# Substitutions in a minibinder against an ACT domain-containing protein

The target is an ACT domain-containing protein from Alphaproteobacteria.

Target sequence: MRAERLTPSTASVCSVETPSPVACFSIQADADPSVMPRVLELFAKRGMIPLRWHADLGGRRRDELTIDLQVDGLDRSKAEQIANAIRQMVAVVNVLTSEKSYA

Starting binder sequence: RKHKREYSRAELREIVRRLVVEINALIAAIERSDIPRKDRFLRQLRFFREWLQENGANESNLNRLLKVLGGIPPSLAAAVGRVEAVIDEVLQ

In silico complex, binder last:
């Protein structure tokens, strides 16, 4: 529940301490149009929709693609499996992972 | 390695600074080299450097950096080893 609730003597609450972890992926790739669909497919085939997806096309010739995405519902082991799958794409230069706690 | 309060925020920032110094030295050594996949290693290391400066170090990404370093040819072993030494201080 988003707030409150609680127990018999509930203080209210919102704060929070027990944040759910969110897996964050930072992807560096060549600007190849196939990269974003293929990354999304890895999540879609697991029934997942990223909570956040941000992509930038940068570099002097718009030739570097970076993707920052966040996904709920992945434990660390599964997130690393997906990161390894992304790393196998020829256009992908690097993938870094982290966890974000929500308050 | 992971102790209860082993790292303060200031300690983590200093670790990142030391990592960045050695990563910059490795980047310079690679720039002067003719190793295969030179541009790809440079792009990976520059991405790691920026990420560390913005986000700090975490165990998963330091292990990922170790794997990237392991792929760099032995001709750069001295510069690679300096980065590895800082990582090993943190992970051990």
């Amino acid at each position: 529940m988003r707030a409150e609730r609680l127990t018999p003597s509930t203080a209210s609450v919102c704060s929070v301490e027990t944040p759910s972890p969110v897996a964050c992926f930072s992807i560096q790739a060549d600007a190849d149009p196939s990269v974003m669909p293929r990354v999304l497919e890895l999540f879609a085939k697991r029934g997942m929709i990223p909570l956040r997806w941000h992509a930038d096309l940068g570099g002097r010739r718009r030739d570097e693609l970076t993707i920052d995405l966040q996904v709920d519902g992945l434990d660390r082991s599964k997130a690393e499996q997906i990161a390894n799958a992304i790393r196998q794409m020829v256009a992908v230069v690097n993938v870094l992972t982290s966890e974000k706690s929500y308050a | 390695r992971k102790h209860k309060r082993e790292y303060s925020r200031a300690e983590l920032r200093e670790i990142v600074r030391r990592l960045v110094v050695e990563i910059n030295a490795l980047i310079a050594a690679i720039e002067r080299s003719d190793i295969p996949r030179k541009d790809r290693f440079l792009r990976q290391l520059r991405f790691f450097r920026e990420w560390l400066q913005e986000n700090g170090a975490n165990e998963s990404n330091l292990n990922r950096l170790l794997k990237v370093l392991g792929g760099i040819p032995p001709s750069l072993a001295a510069a690679v080893g300096r980065v590895e030494a800082v990582i090993d201080e943190v992970l051990q």

All structures and outcomes described here are computed predictions, and none has been verified by measurement.

## The binder's loop and the start of helix 3

The binder bearing N58T/R64L is predicted to engage the target far less tightly than the starting design, which serves as the template, the best design so far. In the template, the binder's Asn58 sits in the loop between helices 2 and 3 and hydrogen bonds to the backbone of target Thr97. The binder's Arg64, on helix 3, lies against target Arg87, bringing two positive charges together.

The mutant cannot be placed reliably on the target, so its contacts are unknown. Threonine may lack the reach of asparagine, and leucine may suit the polar surroundings of position 64 poorly, but this pair does not separate the two effects. Neither substitution is kept.

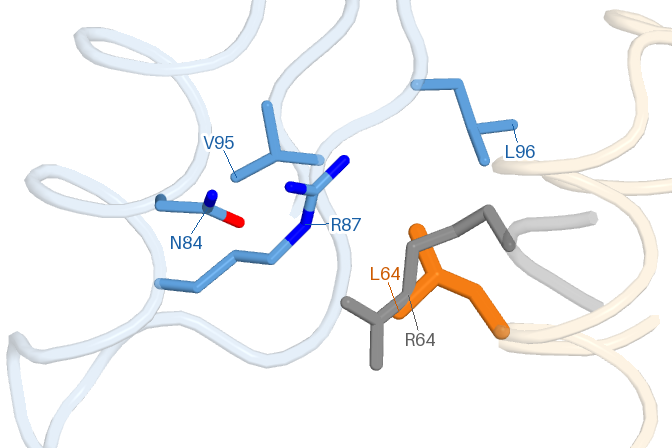
R64L is shown near target Asn84, Arg87, Val95 and Leu96, with the old side chain in gray, the new one in orange and the target's residues in blue. Here and below, any dashes link polar atoms that lie close in one sampled model; a bond that most other predictions lack is treated as absent in the text.

The N58S mutant is expected to bind less tightly than the template. Its position on the target is also uncertain, but here only one residue changes. Serine can form hydrogen bonds, yet it is shorter than asparagine and offers a hydroxyl in place of an amide, so it plausibly fails to reach the backbone of target Thr97. The binder keeps Asn58.

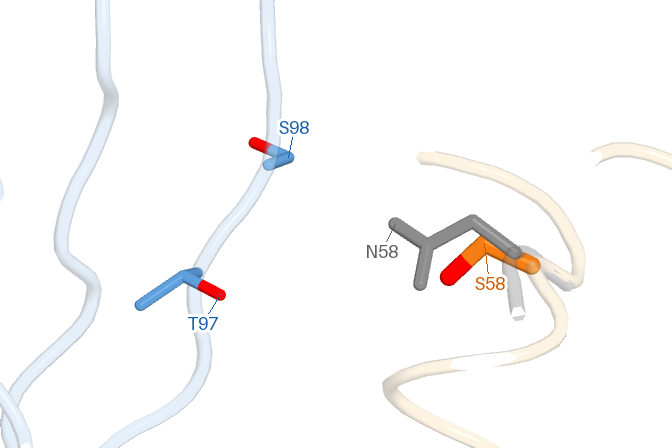
N58S is shown beside target Thr97 and Ser98.

According to the prediction, the N61D mutant binds far worse than the template. The binder's Asn61, on helix 3, rests against target Leu96 and hydrogen bonds to the backbone of target Thr97. Aspartate has almost the same shape, but it carries a negative charge and its side chain cannot donate a hydrogen bond. No dependable complex emerges, though a reasonable inference is that a charge is costly beside a leucine and backbone carbonyls. The substitution is dropped.

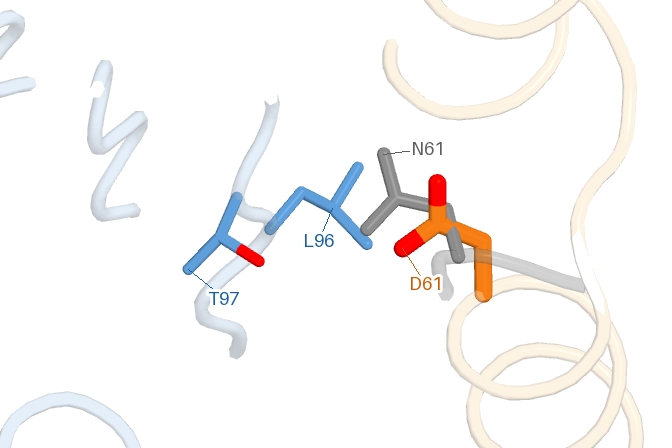
N61D is shown with target Leu96 and Thr97.

## Helices 2 and 3 along the target's strands

On this prediction, F48K/W51H would make binding much weaker. Both positions lie on the binder's helix 2. In the template, Phe48 covers target Asn94 and Leu96, while Trp51 lies over target Leu96 and Ser98 and hydrogen bonds to target Ser26.

A charged lysine and a smaller, more polar histidine would probably strip much of the nonpolar cover from target Leu96. The mutant has no trustworthy binding geometry to confirm this, and the loss cannot be assigned to either substitution alone. The template is unchanged.

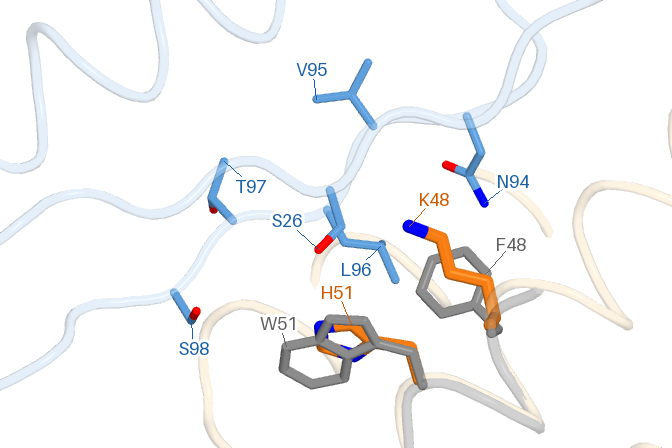
F48K/W51H is laid onto the template's pose, with target Ser26 and Asn94 through Ser98 drawn.

Our model suggests that R40Y hinders recognition of the target. The binder's Arg40, on helix 2, only grazes target Val93 in the template, and the mutant's placement is too uncertain to show what tyrosine does. So slight a contact does not explain the loss. Arg40 stays.

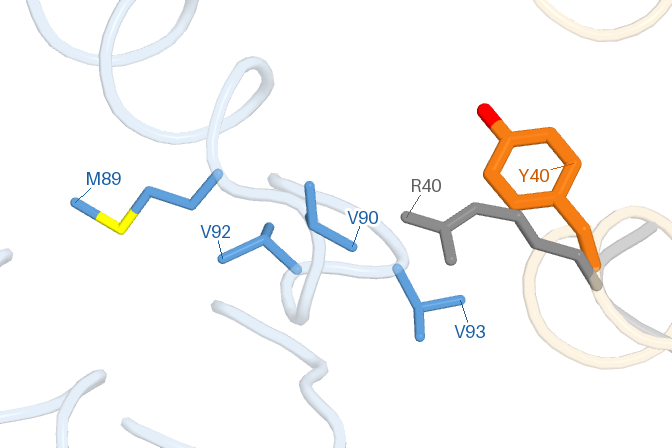
R40Y is laid onto the template's pose near target Met89, Val90, Val92 and Val93.

The binder bearing N61Y is predicted to engage the target far less tightly than the template does. A large aromatic ring replaces the compact amide that sits against target Leu96 and Thr97, and the model finds no convincing arrangement for the complex. The likely problem is crowding against the target's strand. Taken with N61D, this suggests that binder position 61 accepts neither bulk nor negative charge, and the mutant is set aside.

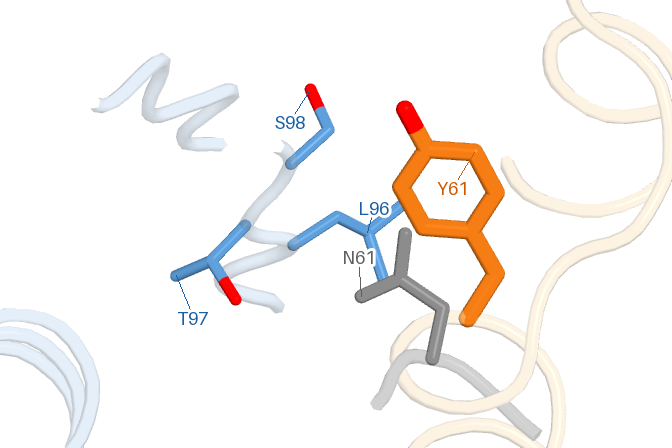
N61Y is shown next to target Leu96, Thr97 and Ser98.

## Helix 1 and the surface facing the target's Arg87 and Leu96

The R64E mutant is expected to bind far more tightly than the template. Where the binder's Arg64 holds a positive charge against target Arg87, the new Glu64 keeps the packing and forms a salt bridge with it. Relief of that repulsion, perhaps helped by the new attraction, is the likely source of the gain.

There are two apparent costs. The new glutamate lies near the like charge of target Glu80, and the binder's Arg43 loses its salt bridge to the target's own Glu64, a different residue that happens to share the number. The benefit evidently outweighs both, and this mutant becomes the template.

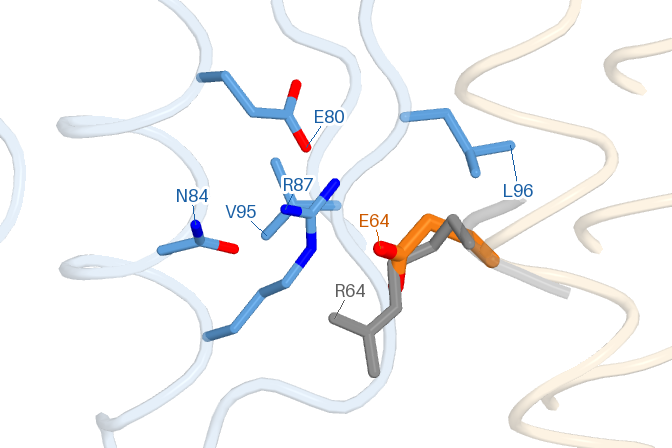
R64E is shown among target Glu80, Asn84, Arg87, Val95 and Leu96.

According to the prediction, the R9T mutant binds about as well as the template. Position 9 is on the binder's helix 1, and neither arginine nor threonine makes a lasting contact with the target there. The salt bridge between binder Arg43 and target Glu64 reappears without any clear benefit, a reason not to read much into one contact changing away from the substitution. R9T is not carried forward.

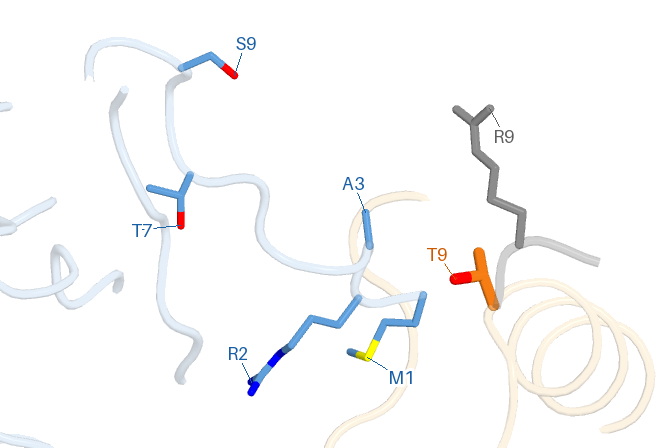
R9T is shown with target Met1, Arg2, Ala3, Thr7 and Ser9.

On this prediction, F48I would make binding weaker. The binder's Phe48 spans target Asn94 and Leu96, whereas the smaller, branched isoleucine reaches only Leu96. Nearby, binder Trp51 loses its hydrogen bond to target Ser26.

Salt bridges appear from binder Arg40 to target Asp30 and from binder Arg43 to target Glu64, but they seem not to make up for the poorer fit against the strands. The template retains Phe48.

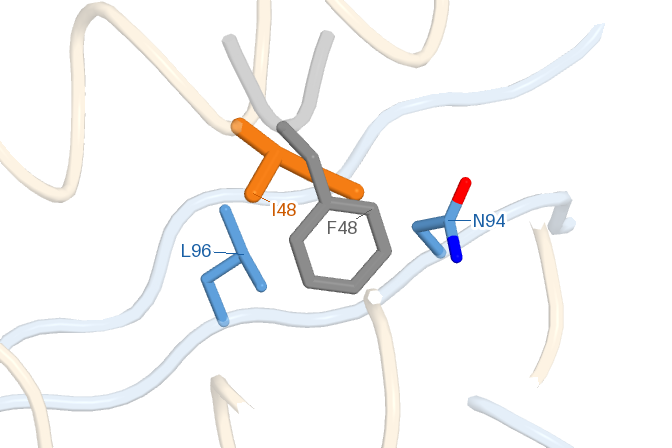
F48I is shown against target Asn94 and Leu96.

Our model suggests that N61S enhances recognition of the target. Serine gives up the hydrogen bond from binder Asn61 to the backbone of target Thr97 and only brushes target Leu96. Meanwhile the binder's Glu64 gains packing against that leucine.

A smaller residue may let helix 3 settle more comfortably on the strand. The asparagine's hydrogen bond is dispensable in this template, which supports charge and bulk as the problems with aspartate and tyrosine. N61S joins R64E in the template.

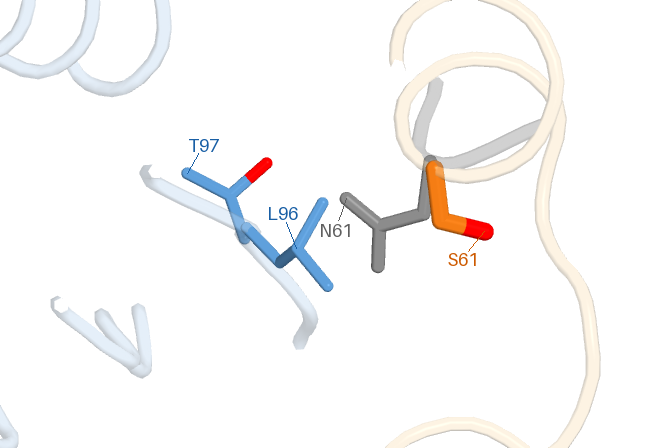
N61S is shown beside target Leu96 and Thr97.

## The face of helix 2 and position 67 on helix 3

The binder bearing R43N/Q44N is predicted to engage the target far less tightly than the template does. The binder's Arg43 forms salt bridges with target Asp30 and Glu64. Asn43 keeps a backbone hydrogen bond with target Gln28 and hydrogen bonds to target Glu64, but it has no charge to pair with either acid.

Next door, binder Gln44 lies against target Val93, while the shorter Asn44 only skims target Gln28, Val93 and Asn94. Lost charge pairing and lost reach could both contribute, in unknown shares. Neither substitution is kept.

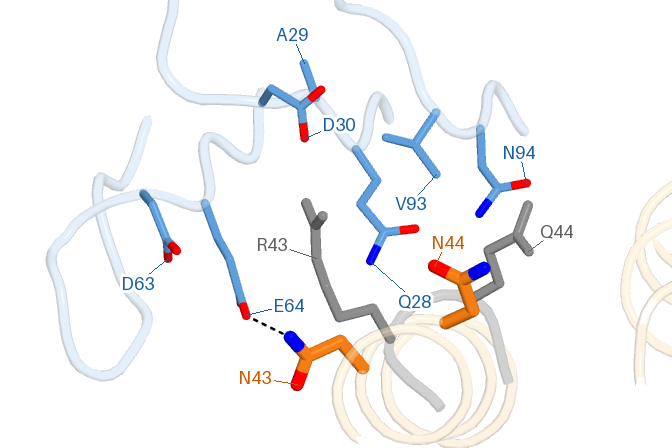
R43N/Q44N is shown with target residues including Gln28, Asp30, Glu64, Val93 and Asn94.

The F48I/K67R mutant is expected to bind more tightly than the template. On the binder's helix 3, Lys67 has no persistent contact, but Arg67 forms a salt bridge with target Glu80 and lies against target Arg87 despite their like charges. On helix 2, Ile48 touches target Asn94 but no longer Leu96, and Gln44 gains hydrogen bonds involving the backbone at target Val93 and Asn94, along with packing against Asn94. In exchange, binder Ser60 loses a hydrogen bond to target Glu80, and binder Glu64 loses its packing against target Arg87.

Because F48I alone is unfavorable, K67R is a tempting explanation. That comparison uses a template without Ser61, however, and K67R is not tested alone, so the gain belongs to the pair. Both substitutions enter the template.

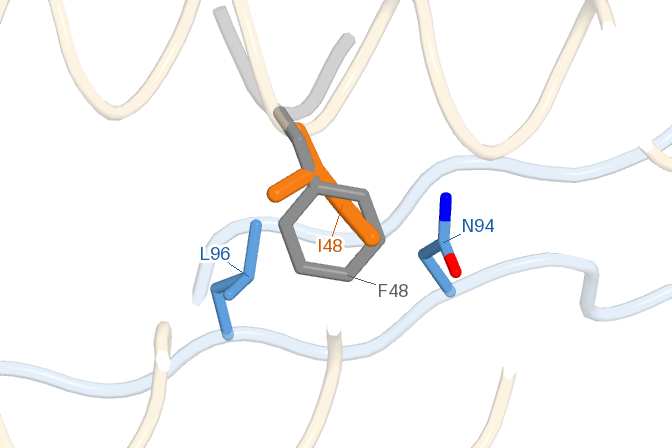
The F48I substitution of F48I/K67R is shown with target Asn94 and Leu96.

According to the prediction, the R40V/F47L mutant binds far worse than the template. In this template, binder Arg40 hydrogen bonds to the backbone of target Val92 and leans on target Val93, and valine keeps neither contact. The binder's Phe47 bridges two target strands, touching Ser26 and Gln28 on one and Asn94 and Leu96 on the other. Leucine retains only Gln28.

The losses spread: binder Arg43 gives up its bonds to target Gln28 and Glu64 while coming against Val93, and binder Ile48 leaves target Asn94. The broad ring and the long arginine may both help seat helix 2, although their effects are not separated here. The template stands.

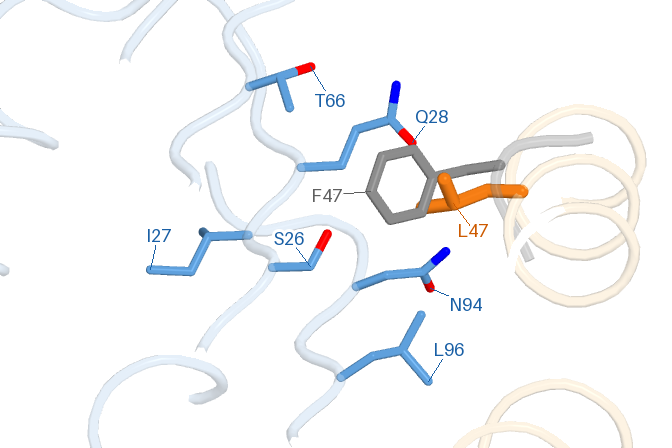
F47L is shown with target Ser26, Ile27, Gln28, Thr66, Asn94 and Leu96.

## The loop, helix 4, and positions 51 and 64

On this prediction, N58T would make binding weaker. The hydrogen bond from binder Asn58 to the backbone of target Thr97 gives way to a glancing contact. Serine and threonine are thus both unfavorable here, which suggests that the loop needs the length and geometry of the amide. Asn58 is retained.

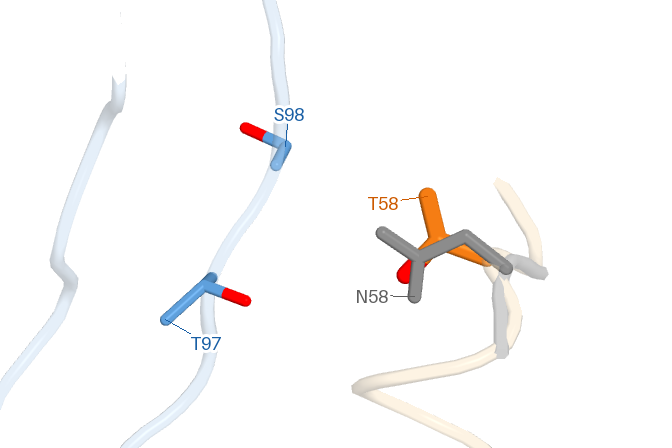
N58T is shown near target Thr97 and Ser98.

Our model suggests that V86I has little effect on recognition of the target. The substitution adds one carbon to a side chain on the binder's helix 4, where neither residue is in sustained contact with the target. The template keeps Val86.

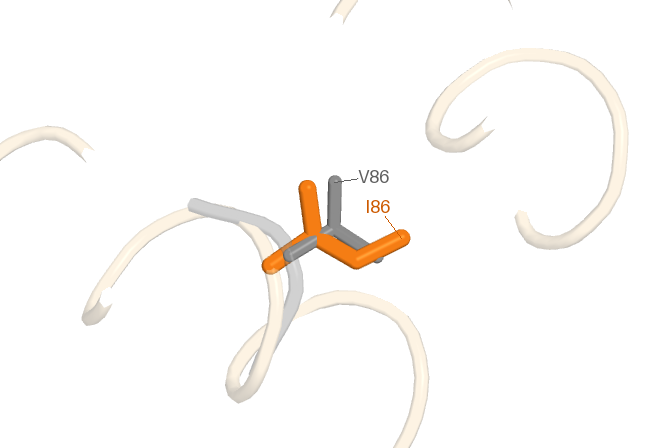
V86I is shown with no target residue close enough to be drawn.

The binder bearing W51A is predicted to engage the target far less tightly than the template does. Removing the indole ring eliminates the hydrogen bond to target Ser26 and the packing against target Ser98, leaving only a faint touch on target Leu96. As a single substitution, it points directly to binder Trp51 as a likely anchor, and the tryptophan stays.

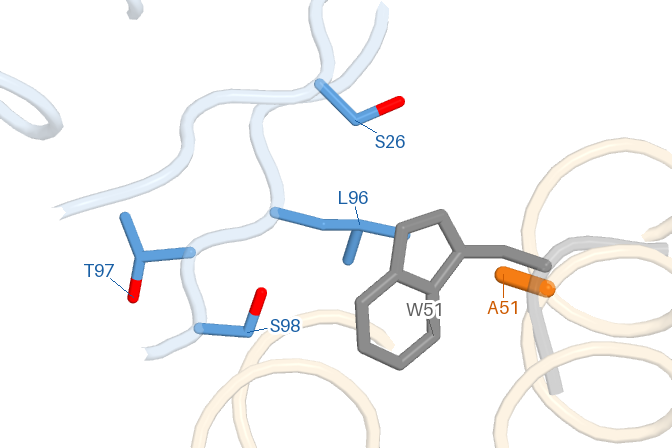
W51A is shown with target Ser26, Leu96, Thr97 and Ser98.

The W51H mutant is expected to bind less tightly than the template. Histidine still lies against target Leu96 but misses Ser26 and Ser98. Binder Phe47 and Asn55 pick up contacts with target Ile27 and Ser98, respectively, while binder Gln44 loses its hydrogen bond to target Val93 and binder Arg67 its salt bridge to target Glu80. The penalty is milder than with alanine, consistent with a small ring doing part of the work of a large one. W51H is not kept.

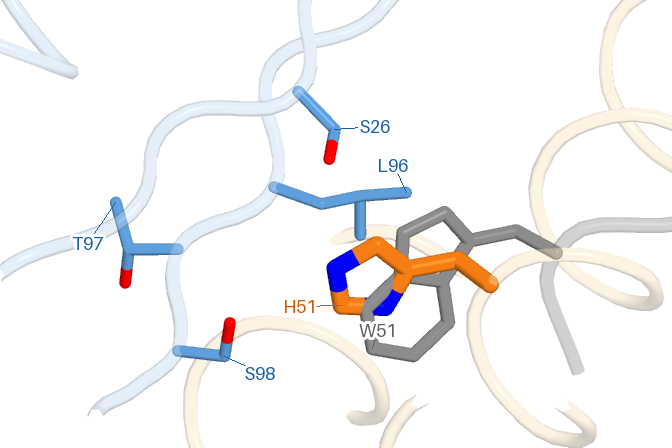
W51H is shown with target Ser26, Leu96, Thr97 and Ser98.

According to the prediction, the E64H mutant binds much as the template does. The binder's Glu64 forms a salt bridge with target Arg87, lies along target Asn94 through Leu96 and hydrogen bonds to the backbone of Val95. His64 instead hydrogen bonds to target Arg87 and Asn94 and rests against Arg87 and Leu96. Contacts also shift at binder Arg43, Trp51 and Ser60.

Since a largely neutral histidine serves about equally well, the gain from R64E may owe more to removing arginine than to the salt bridge itself. The template keeps its glutamate.

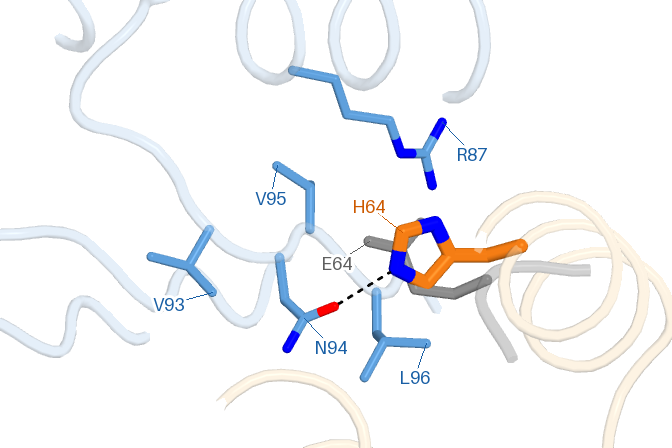
E64H is shown with target Arg87 and Val93 through Leu96.

## The whole interface

The best design in the series carries F48I/N61S/R64E/K67R. It is predicted to bind far better than the starting design, and its interface is modelled with confidence.

Final binder sequence: RKHKREYSRAELREIVRRLVVEINALIAAIERSDIPRKDRFLRQLRFIREWLQENGANESSLNELLRVLGGIPPSLAAAVGRVEAVIDEVLQ

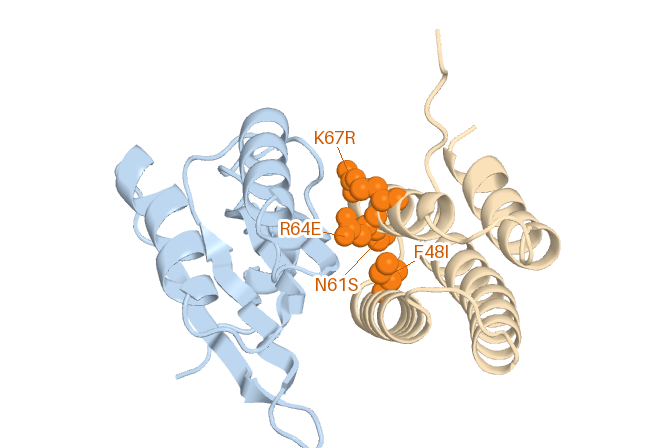
The final complex is shown with the target in pale blue, the binder in pale orange and the side chains of F48I/N61S/R64E/K67R as orange spheres.

The predictions favor a binder that lays large aromatic side chains across the target's strands around Ser26 and Leu96. Binder Trp51 has the clearest support, while the case for Phe47 rests on its contacts and a double mutant. Position 48 appears to suit a hydrophobic residue, with isoleucine favorable only in the design that also has Ser61 and Arg67. Earlier on helix 2, the predictions favor long polar side chains: Arg40 and Gln44 by target Val93, and Arg43 facing target Asp30 and Glu64.

In the binder's loop and helix 3, they favor Asn58 for the backbone of target Thr97, a small neutral serine at 61, and glutamate or histidine at 64 opposite target Arg87. Arg67, which reaches target Glu80, is supported as part of a pair. The changes tried at binder positions 9 and 86 offer no clear gain. What the predictions disfavor is shrinking the ring at 51, replacing the amide at 58 with a short hydroxyl side chain, putting tyrosine at 40, placing bulk or negative charge at 61, and leaving arginine at 64 against the target's Arg87.